Mutations in a nanobody modelled against a Flavobacteriaceae NlpE OB domain protein

The target was the NlpE C-terminal OB domain-containing protein from Flavobacteriaceae.

Target sequence: MKKLITLLLLIAFVSCKTDQGEPLTGDFVYYADAAVFQVGNDIHGVILNDKVEDIAKQAKAFQKEPTDMVKIEVLGELIPKAEQEEGWPYKLKINKVISVSALESNRNDVIKLGK

Starting nanobody, numbered sequentially along the chain: QLQLQESGPGLVKPSETLSLTCTVSGGSSDITKLDWSWIRQPPGKGLEWIGHIFLGRLTNYNPSLKNRVTISVDTSKNQFSLKLSSVTAADTAVYYCARDRNFRGGSDSRGQGTLVTVSS

Folding the sequences together gives this model.
């Protein structure tokens, strides 16, 4: 009994070192009541919280339109949806904002026509 | 008040492409600034989510439909559309367009639905 309880406590302590999540860099937009985070071709939903509100305030300096994306660097957790659930495959929980900046201006101009 | 209306053919032949359009009007209805979805209900079955389009350009589709789905917008008509290719009798359903609530579950508003029958 005592040794099993001690082992469970040790497992809990090891798990605590991931409390801010992993570093993630990608494109972000928040508009109205929804936010997304895009890395390459993968688009994730974003859980709305005070970090998202903070990013949205900083993003205004880099947006020509309120629906323009900005580049962000964050610490967070990608949480998969249940397989049968509708919506984006993952939801990003943002725990810390590292940076907010403009998208690269030289993304392929053909993308505007193909979007 | 937001209004959505489905339009398109009610009968589609097997192996052809099902094509539906949703016209959005009223309220804050700018198609390029919200999240919009297609949902269907086969006869006697529950609702099946097909996919959605956010900000007129960011799409995500039900993986069970295996790349047969395309959702797109026509900003000049404030419409978004569904194309479902290579249909079979299993694609017979009532099809709904809706304001998507993926991040919160369910839809705030959806159309009346339109029956599409896949038959020879």
């Amino acid at each position: 009994m005592k040794k099993l309880i001690t082992l469970l406590l040790l497992i809990a302590f090891v798990s605590c070192k991931t409390d801010q999540g992993e570093p993630l860099t990608g494109d972000f937009v928040y508009y109205a009541d929804a936010a997304v985070f895009q890395v390459g071709n993968d688009i994730h939903g974003v859980i709305l919280n005070d970090k998202v509100e903070d990013i949205a305030k900083q993003a205004k300096a880099f947006q020509k339109e309120p629906t323009d994306m900005v580049k962000i660097e964050v610490l967070g957790e990608l949480i998969p949806k249940a397989e049968q659930e509708e919506g984006w495959p993952y939801k990003l929980k943002i725990n810390k904002v590292i940076s907010v900046s403009a998208l690269e201006s030289n993304r392929n101009d053909v993308i505007k026509l193909g979007k | 008040q937001l209004q959505l209306q489905e339009s398109g053919p009610g009968l589609v032949k097997p192996s052809e492409t099902l094509s539906l359009t949703c016209t959005v009007s009223g309220g804050s209805s700018d198609i390029t600034k919200l999240d919009w979805s297609w949902i269907r209900q086969p006869p006697g079955k529950g609702l099946e989510w097909i996919g959605h389009i956010f900000l007129g350009r960011l799409t995500n589709y039900n993986p069970s439909l295996k790349n047969r789905v395309t959702i797109s917008v026509d900003t000049s008509k404030n419409q978004f559309s569904l194309k479902l290719s290579s249909v079979t009798a299993a694609d017979t359903a009532v099809y709904y367009c809706a304001r998507d609530r993926n991040f919160r579950g369910g839809s705030d508003s959806r159309g009346q639905g339109t029956l599409v029958t896949v038959s020879s």

Every structure and every effect on binding described here was computed rather than measured.

Mutant 1. The CDR1 mutation p.Asp35Ser was predicted to be very detrimental to binding relative to the starting nanobody, which remained the current lead. Asp35 had made no consistent contact with the target, yet with serine there the complex could no longer be modelled reliably. The contacts did not explain this, although the aspartate may have helped hold the binder's own loops in shape.

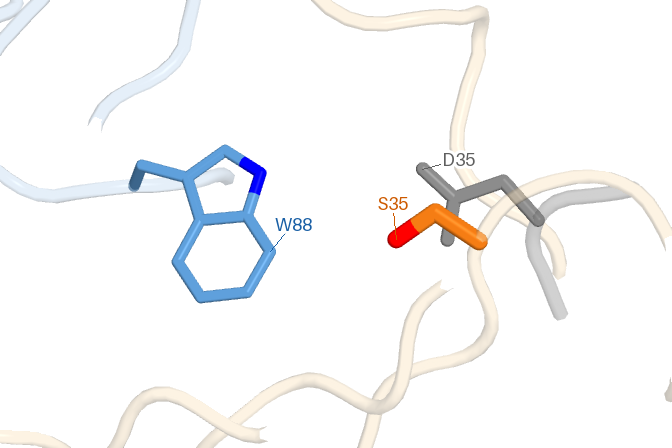
The p.Asp35Ser site with target Trp88, showing the old side chain in gray, the new one in orange and the target in blue. The close-ups each come from a single predicted structure, whose polar contacts are dashed; the description keeps to bonds found in a majority of the models.

Mutant 2. Within CDR2, p.Phe54Trp greatly decreased the predicted affinity and was dropped. Phe54 had rested against target Ala34, Val36 and Trp88, a nonpolar surface well suited to a phenyl ring, whereas the tryptophan mutant found no dependable placement. Tryptophan is also aromatic and largely nonpolar, so the likeliest problem was the bulk of its second ring.

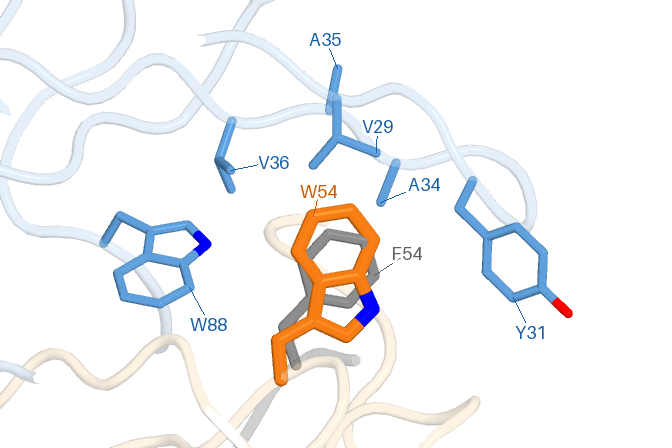
The p.Phe54Trp site with target Val29, Tyr31, Ala34, Ala35, Val36 and Trp88.

Mutant 3. Placed in CDR2, p.Leu58Phe shifted predicted binding favorably, and this mutant became the current lead. Leu58 had lain against target Ile43, Met69 and Trp88; phenylalanine kept these partners and also reached the strand residues Val29 and Val36, probably covering the hydrophobic patch more completely. The nanobody also moved on the target. Its Asp100 drew away from the like charge of target Glu86, its Phe103 left target Gly45, and its Arg104 lost a salt bridge to target Asp33.

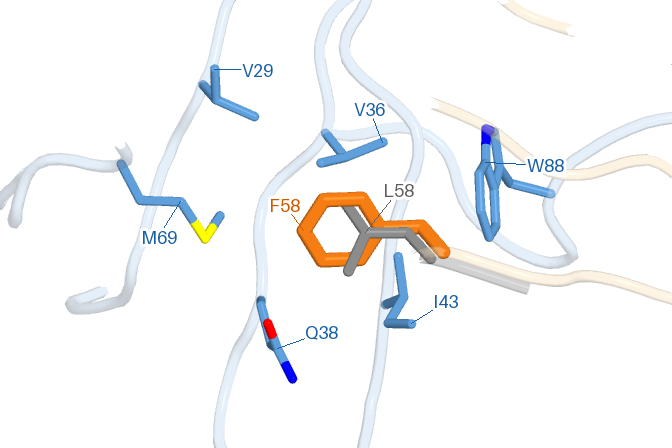
The p.Leu58Phe site with target Val29, Val36, Gln38, Ile43, Met69 and Trp88.

Mutant 4. Relative to the current lead, p.Ile31Val in CDR1 was predicted to be beneficial for binding, and it was carried forward alongside Phe58. The mutation removed a single carbon from a branched hydrophobic side chain. Neither isoleucine nor valine touched the target consistently, so the contacts offered no reason for the gain.

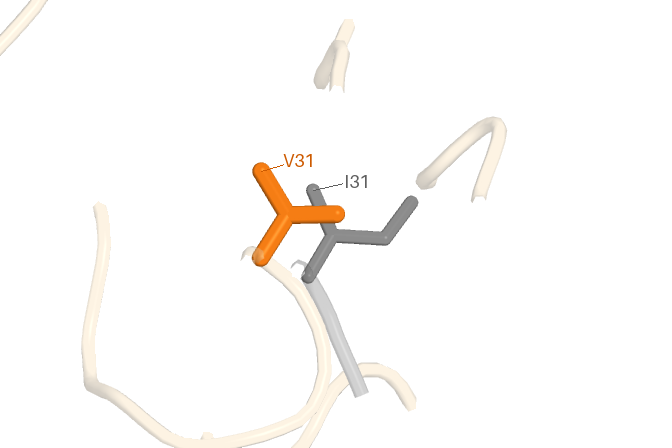
The p.Ile31Val site, with no target residue near enough to be drawn.

Mutant 5. The p.Asn60Pro mutation in CDR2 sharply lowered the computed affinity and was not kept. Asn60 had hydrogen bonded to the backbone of target Gly87 and leaned on the adjacent Trp88. With proline, no credible complex emerged. Proline has no hydrogen bond donor and also restricts the main chain, and either property could have undone the hold on this target loop.

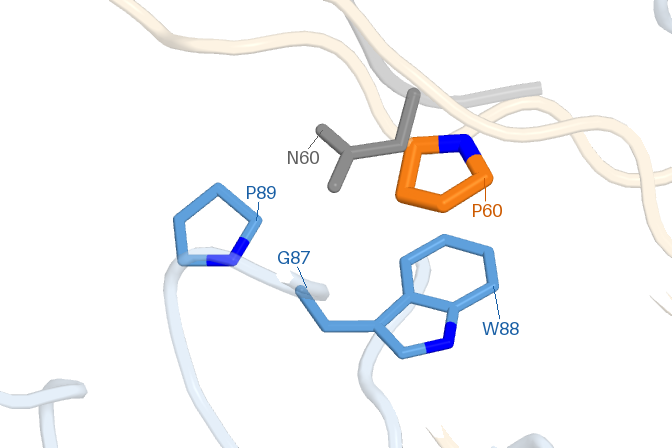
The p.Asn60Pro site with target Gly87, Trp88 and Pro89.

Mutant 6. Introduced into CDR2 of the current lead, p.Phe54Val shifted modelled binding very unfavorably, so phenylalanine stayed. In this background the ring had contacted target Ala34 and Val36, and the valine mutant could not be positioned with any certainty. Valine is hydrophobic but was probably too short to reach that strand. Taken with the tryptophan result, this suggested a site sized for a single aromatic ring.

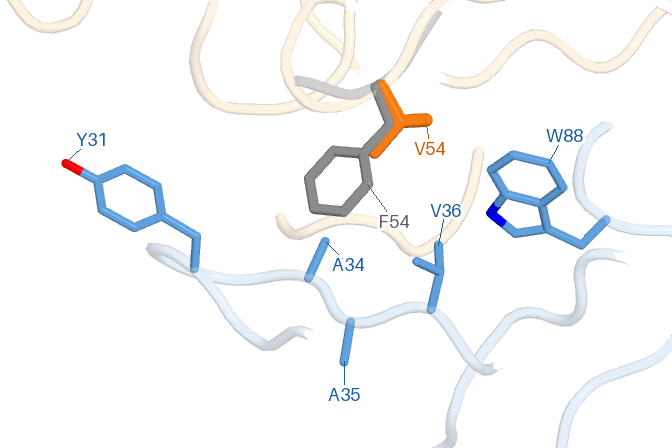
The p.Phe54Val mutant laid onto the earlier design's pose, with target Tyr31, Ala34, Ala35, Val36 and Trp88.

Mutant 7. The CDR2 mutation p.Arg57Gly was expected to be highly detrimental to binding, and the current lead was retained. Arg57 had formed a hydrogen bond to the backbone of target Thr67 and lain against target Ile111. The glycine mutant gave no trustworthy binding geometry. Removing the side chain presumably cost these interactions, and the flexibility of glycine may also have loosened CDR2.

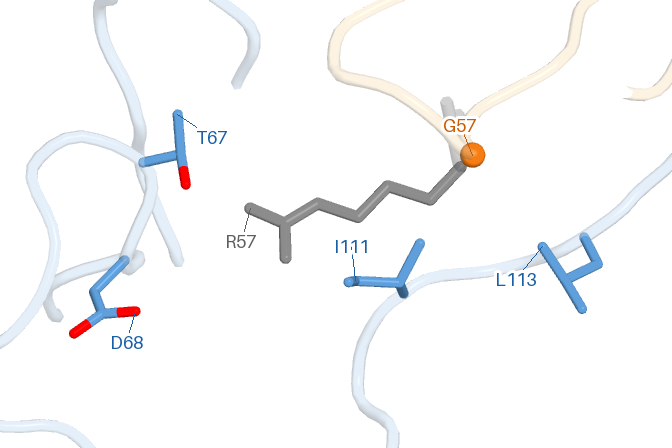
The p.Arg57Gly mutant laid onto the earlier design's pose, with target Thr67, Asp68, Ile111 and Leu113.

Mutant 8. Within CDR2, p.His52Trp decreased the predicted affinity by a wide margin and was discarded. His52 had sat against target Trp88, but with tryptophan in its place the nanobody's position became uncertain. Binder Phe58 and Asn60 also gathered around that target side chain, so there may have been too little room for an indole where the compact imidazole had fitted.

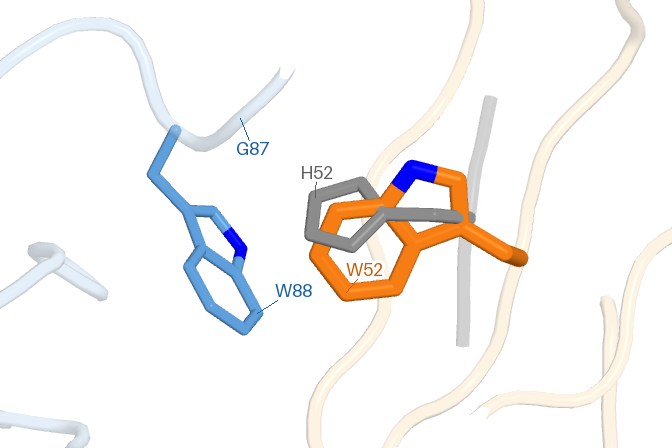
The p.His52Trp site with target Gly87 and Trp88.

Mutant 9. Placed together in the current lead, p.Phe54Tyr in CDR2 and p.Phe103Tyr in CDR3 shifted predicted binding favorably, and both were carried forward. Tyr54 kept the ring contacts with target Ala34 and Val36, added Ala35, and hydrogen bonded to the backbone of target Tyr31 and Ala34. Phe103 had lain against target Glu86, whereas Tyr103 settled on target Ile47 and Leu48 and hydrogen bonded to the Leu48 backbone. Binder Lys33 also gained a contact with target Thr67. Adding a hydroxyl plausibly let each ring engage main-chain polar groups while retaining nonpolar contact, but the gain could not be assigned to either mutation alone.

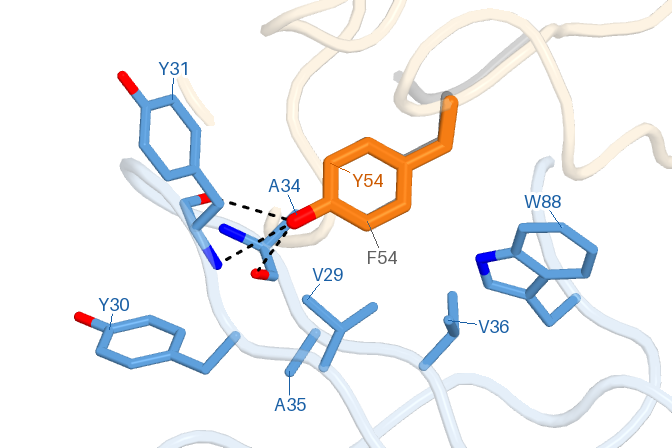
The p.Phe54Tyr site with target Val29, Tyr30, Tyr31, Ala34, Ala35, Val36 and Trp88.

Mutant 10. Relative to the current lead, p.Ser107Ile in CDR3 was predicted to be roughly neutral for binding and was not adopted. Ser107 had no regular partner on the target, and isoleucine only grazed target Glu86. Binder Tyr103 picked up a contact with target Lys91, as did binder Arg104 with target Asp33. These additions apparently counted for little, and a carboxylate would be a poor partner for isoleucine.

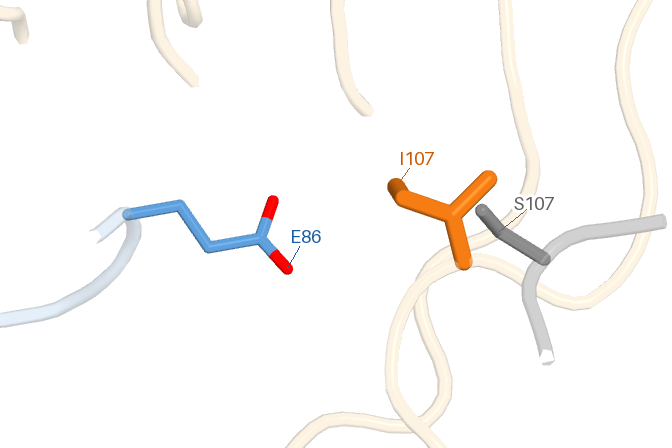
The p.Ser107Ile site with target Glu86.

Mutant 11. The p.Tyr54Asn mutation in CDR2 greatly reduced the modelled affinity, and tyrosine was kept. Tyr54 had covered target Ala34, Ala35 and Val36 while bonding to the backbone of target Tyr31 and Ala34; the asparagine mutant had no well-defined binding mode. An amide can form hydrogen bonds too, but this one probably lacked both the reach and the nonpolar surface supplied by the ring.

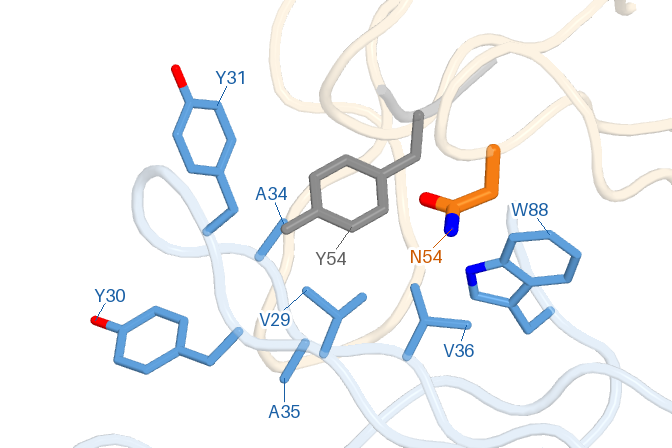
The p.Tyr54Asn site with target Val29, Tyr30, Tyr31, Ala34, Ala35, Val36 and Trp88.

Mutant 12. When placed in CDR2 of the current lead, p.Phe58Asn shifted computed binding very unfavorably and was rejected. Phe58 had spanned target Val29, Val36, Ile43, Met69 and Trp88, and no reliable complex was obtained with asparagine. The order at this position, phenylalanine above leucine and asparagine far below phenylalanine, was consistent with a patch that rewarded broad hydrophobic coverage.

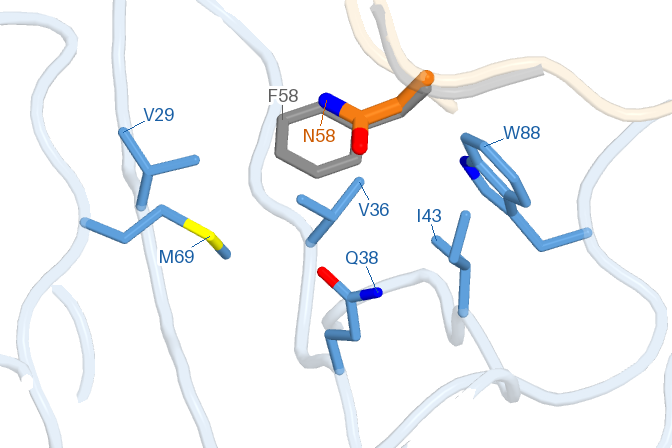
The p.Phe58Asn mutant laid onto the earlier design's pose, with target Val29, Val36, Gln38, Ile43, Met69 and Trp88.

Mutant 13. The CDR2 pair p.His52Phe and p.Asn60Asp was predicted to be strongly detrimental to binding, and neither was kept. Phe52 preserved the histidine's contact with target Trp88 and added Gly87. Asp60 still touched target Trp88 but lost the hydrogen bond to the Gly87 backbone, perhaps because aspartate lacks the amide donor. The nanobody shifted, bringing its Tyr54 onto target Trp88 and its Tyr103 onto target Glu86. Meanwhile, binder Trp49 left target Gly87, Tyr54 left target Ala35, and the salt bridge from binder Arg99 to target Asp33 broke. Either mutation, or both, could have been responsible.

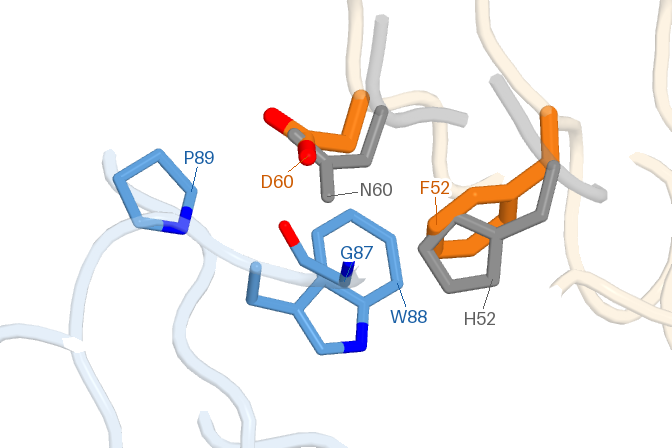
The p.His52Phe and p.Asn60Asp sites with target Gly87, Trp88 and Pro89.

Mutant 14. Together, p.Lys33Leu in CDR1 and p.Tyr54Phe in CDR2 did not appreciably alter the predicted affinity, so the current lead stood. Leu33 retained the lysine's contact with target Tyr31 but not that with Thr67. Phe54 still covered target Ala34, Ala35 and Val36, without the tyrosine's backbone hydrogen bonds. This suggested that the ring mattered more than its hydroxyl, although a gain from leucine could have masked a loss at position 54.

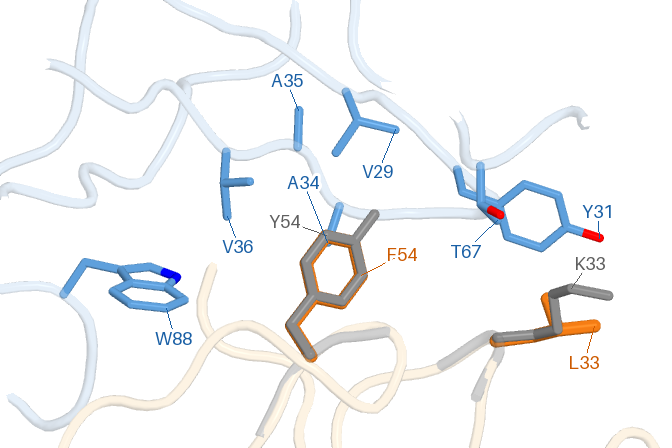
The p.Lys33Leu and p.Tyr54Phe sites with target Val29, Tyr31, Ala34, Ala35, Val36, Thr67 and Trp88.

Mutant 15. Introduced into CDR3, p.Tyr103Leu left predicted binding about where it was and was not carried forward. Leucine lay against target Glu86, giving up the tyrosine's contacts with target Ile47 and Leu48 and its hydrogen bond to the Leu48 backbone. Those interactions therefore seemed dispensable, or at least replaceable, however persuasive they looked in the model.

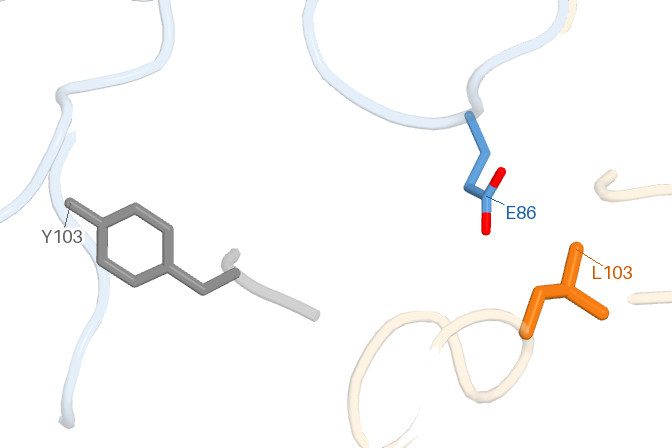
The p.Tyr103Leu site with target Glu86, the old binder laid onto the new pose.

Mutant 16. Relative to the current lead, p.Leu55Phe in CDR2 was predicted to be very detrimental to binding, and leucine stayed. Leu55 had nestled among target Val29, Tyr31 and Thr67, whereas the phenylalanine mutant could not be placed convincingly. The same substitution had been favorable at position 58, so this site was probably tighter or less suited to a flat, rigid ring.

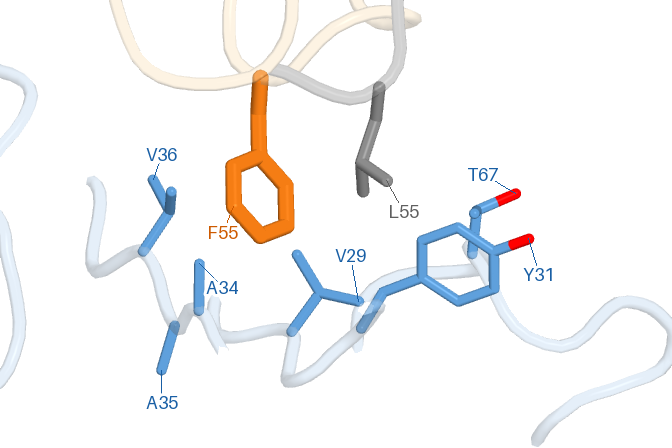
The p.Leu55Phe site with target Val29, Tyr31, Ala34, Ala35, Val36 and Thr67.

The best design overall was mutant 9, which carried p.Ile31Val, p.Phe54Tyr, p.Leu58Phe and p.Phe103Tyr. It was predicted to bind far better than the starting nanobody, and its interface was modelled with moderate confidence.

Final nanobody sequence: QLQLQESGPGLVKPSETLSLTCTVSGGSSDVTKLDWSWIRQPPGKGLEWIGHIYLGRFTNYNPSLKNRVTISVDTSKNQFSLKLSSVTAADTAVYYCARDRNYRGGSDSRGQGTLVTVSS

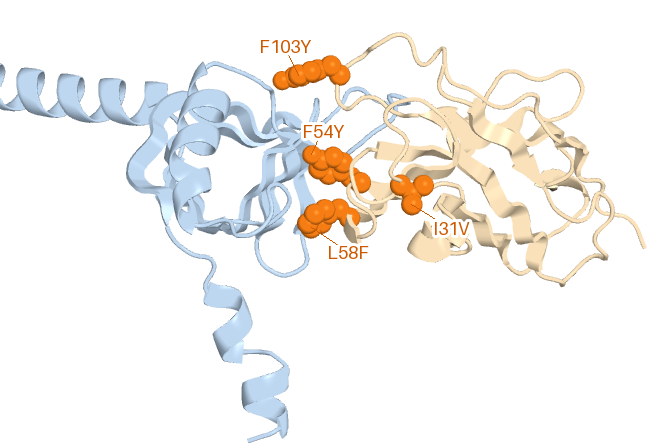
The whole final complex, with the target in pale blue, the binder in pale orange and the side chains that differ from the start as orange spheres.

The predictions favored an interface carried mainly by CDR2, with side chains closely matched to the target's hydrophobic strands and its Trp88 loop. Binder position 58 did best with phenylalanine, position 54 called for a single aromatic ring, either tyrosine or phenylalanine, and position 55 preferred leucine to a ring. Around this core, the models favored keeping His52 against target Trp88, and Arg57 and Asn60 bonded to the target backbone at Thr67 and Gly87, respectively.

Outside CDR2, the predictions favored binder Val31 and Asp35, although neither had a steady partner on the target. Positions 103 and 107 in CDR3 tolerated the substitutions tried. In the final model, binder Arg99 and Arg101 formed salt bridges with target Asp33, framework Trp49 met target Glu86 and Gly87, and binder Asp100 again lay near the like charge of Glu86, but none of these was tested by mutation. The changes to avoid, by these predictions, were larger rings at 52, 54 and 55, short side chains at 54, a small polar one at 58, glycine at 57, proline at 60, serine at 35, and the pairing of Phe52 with Asp60.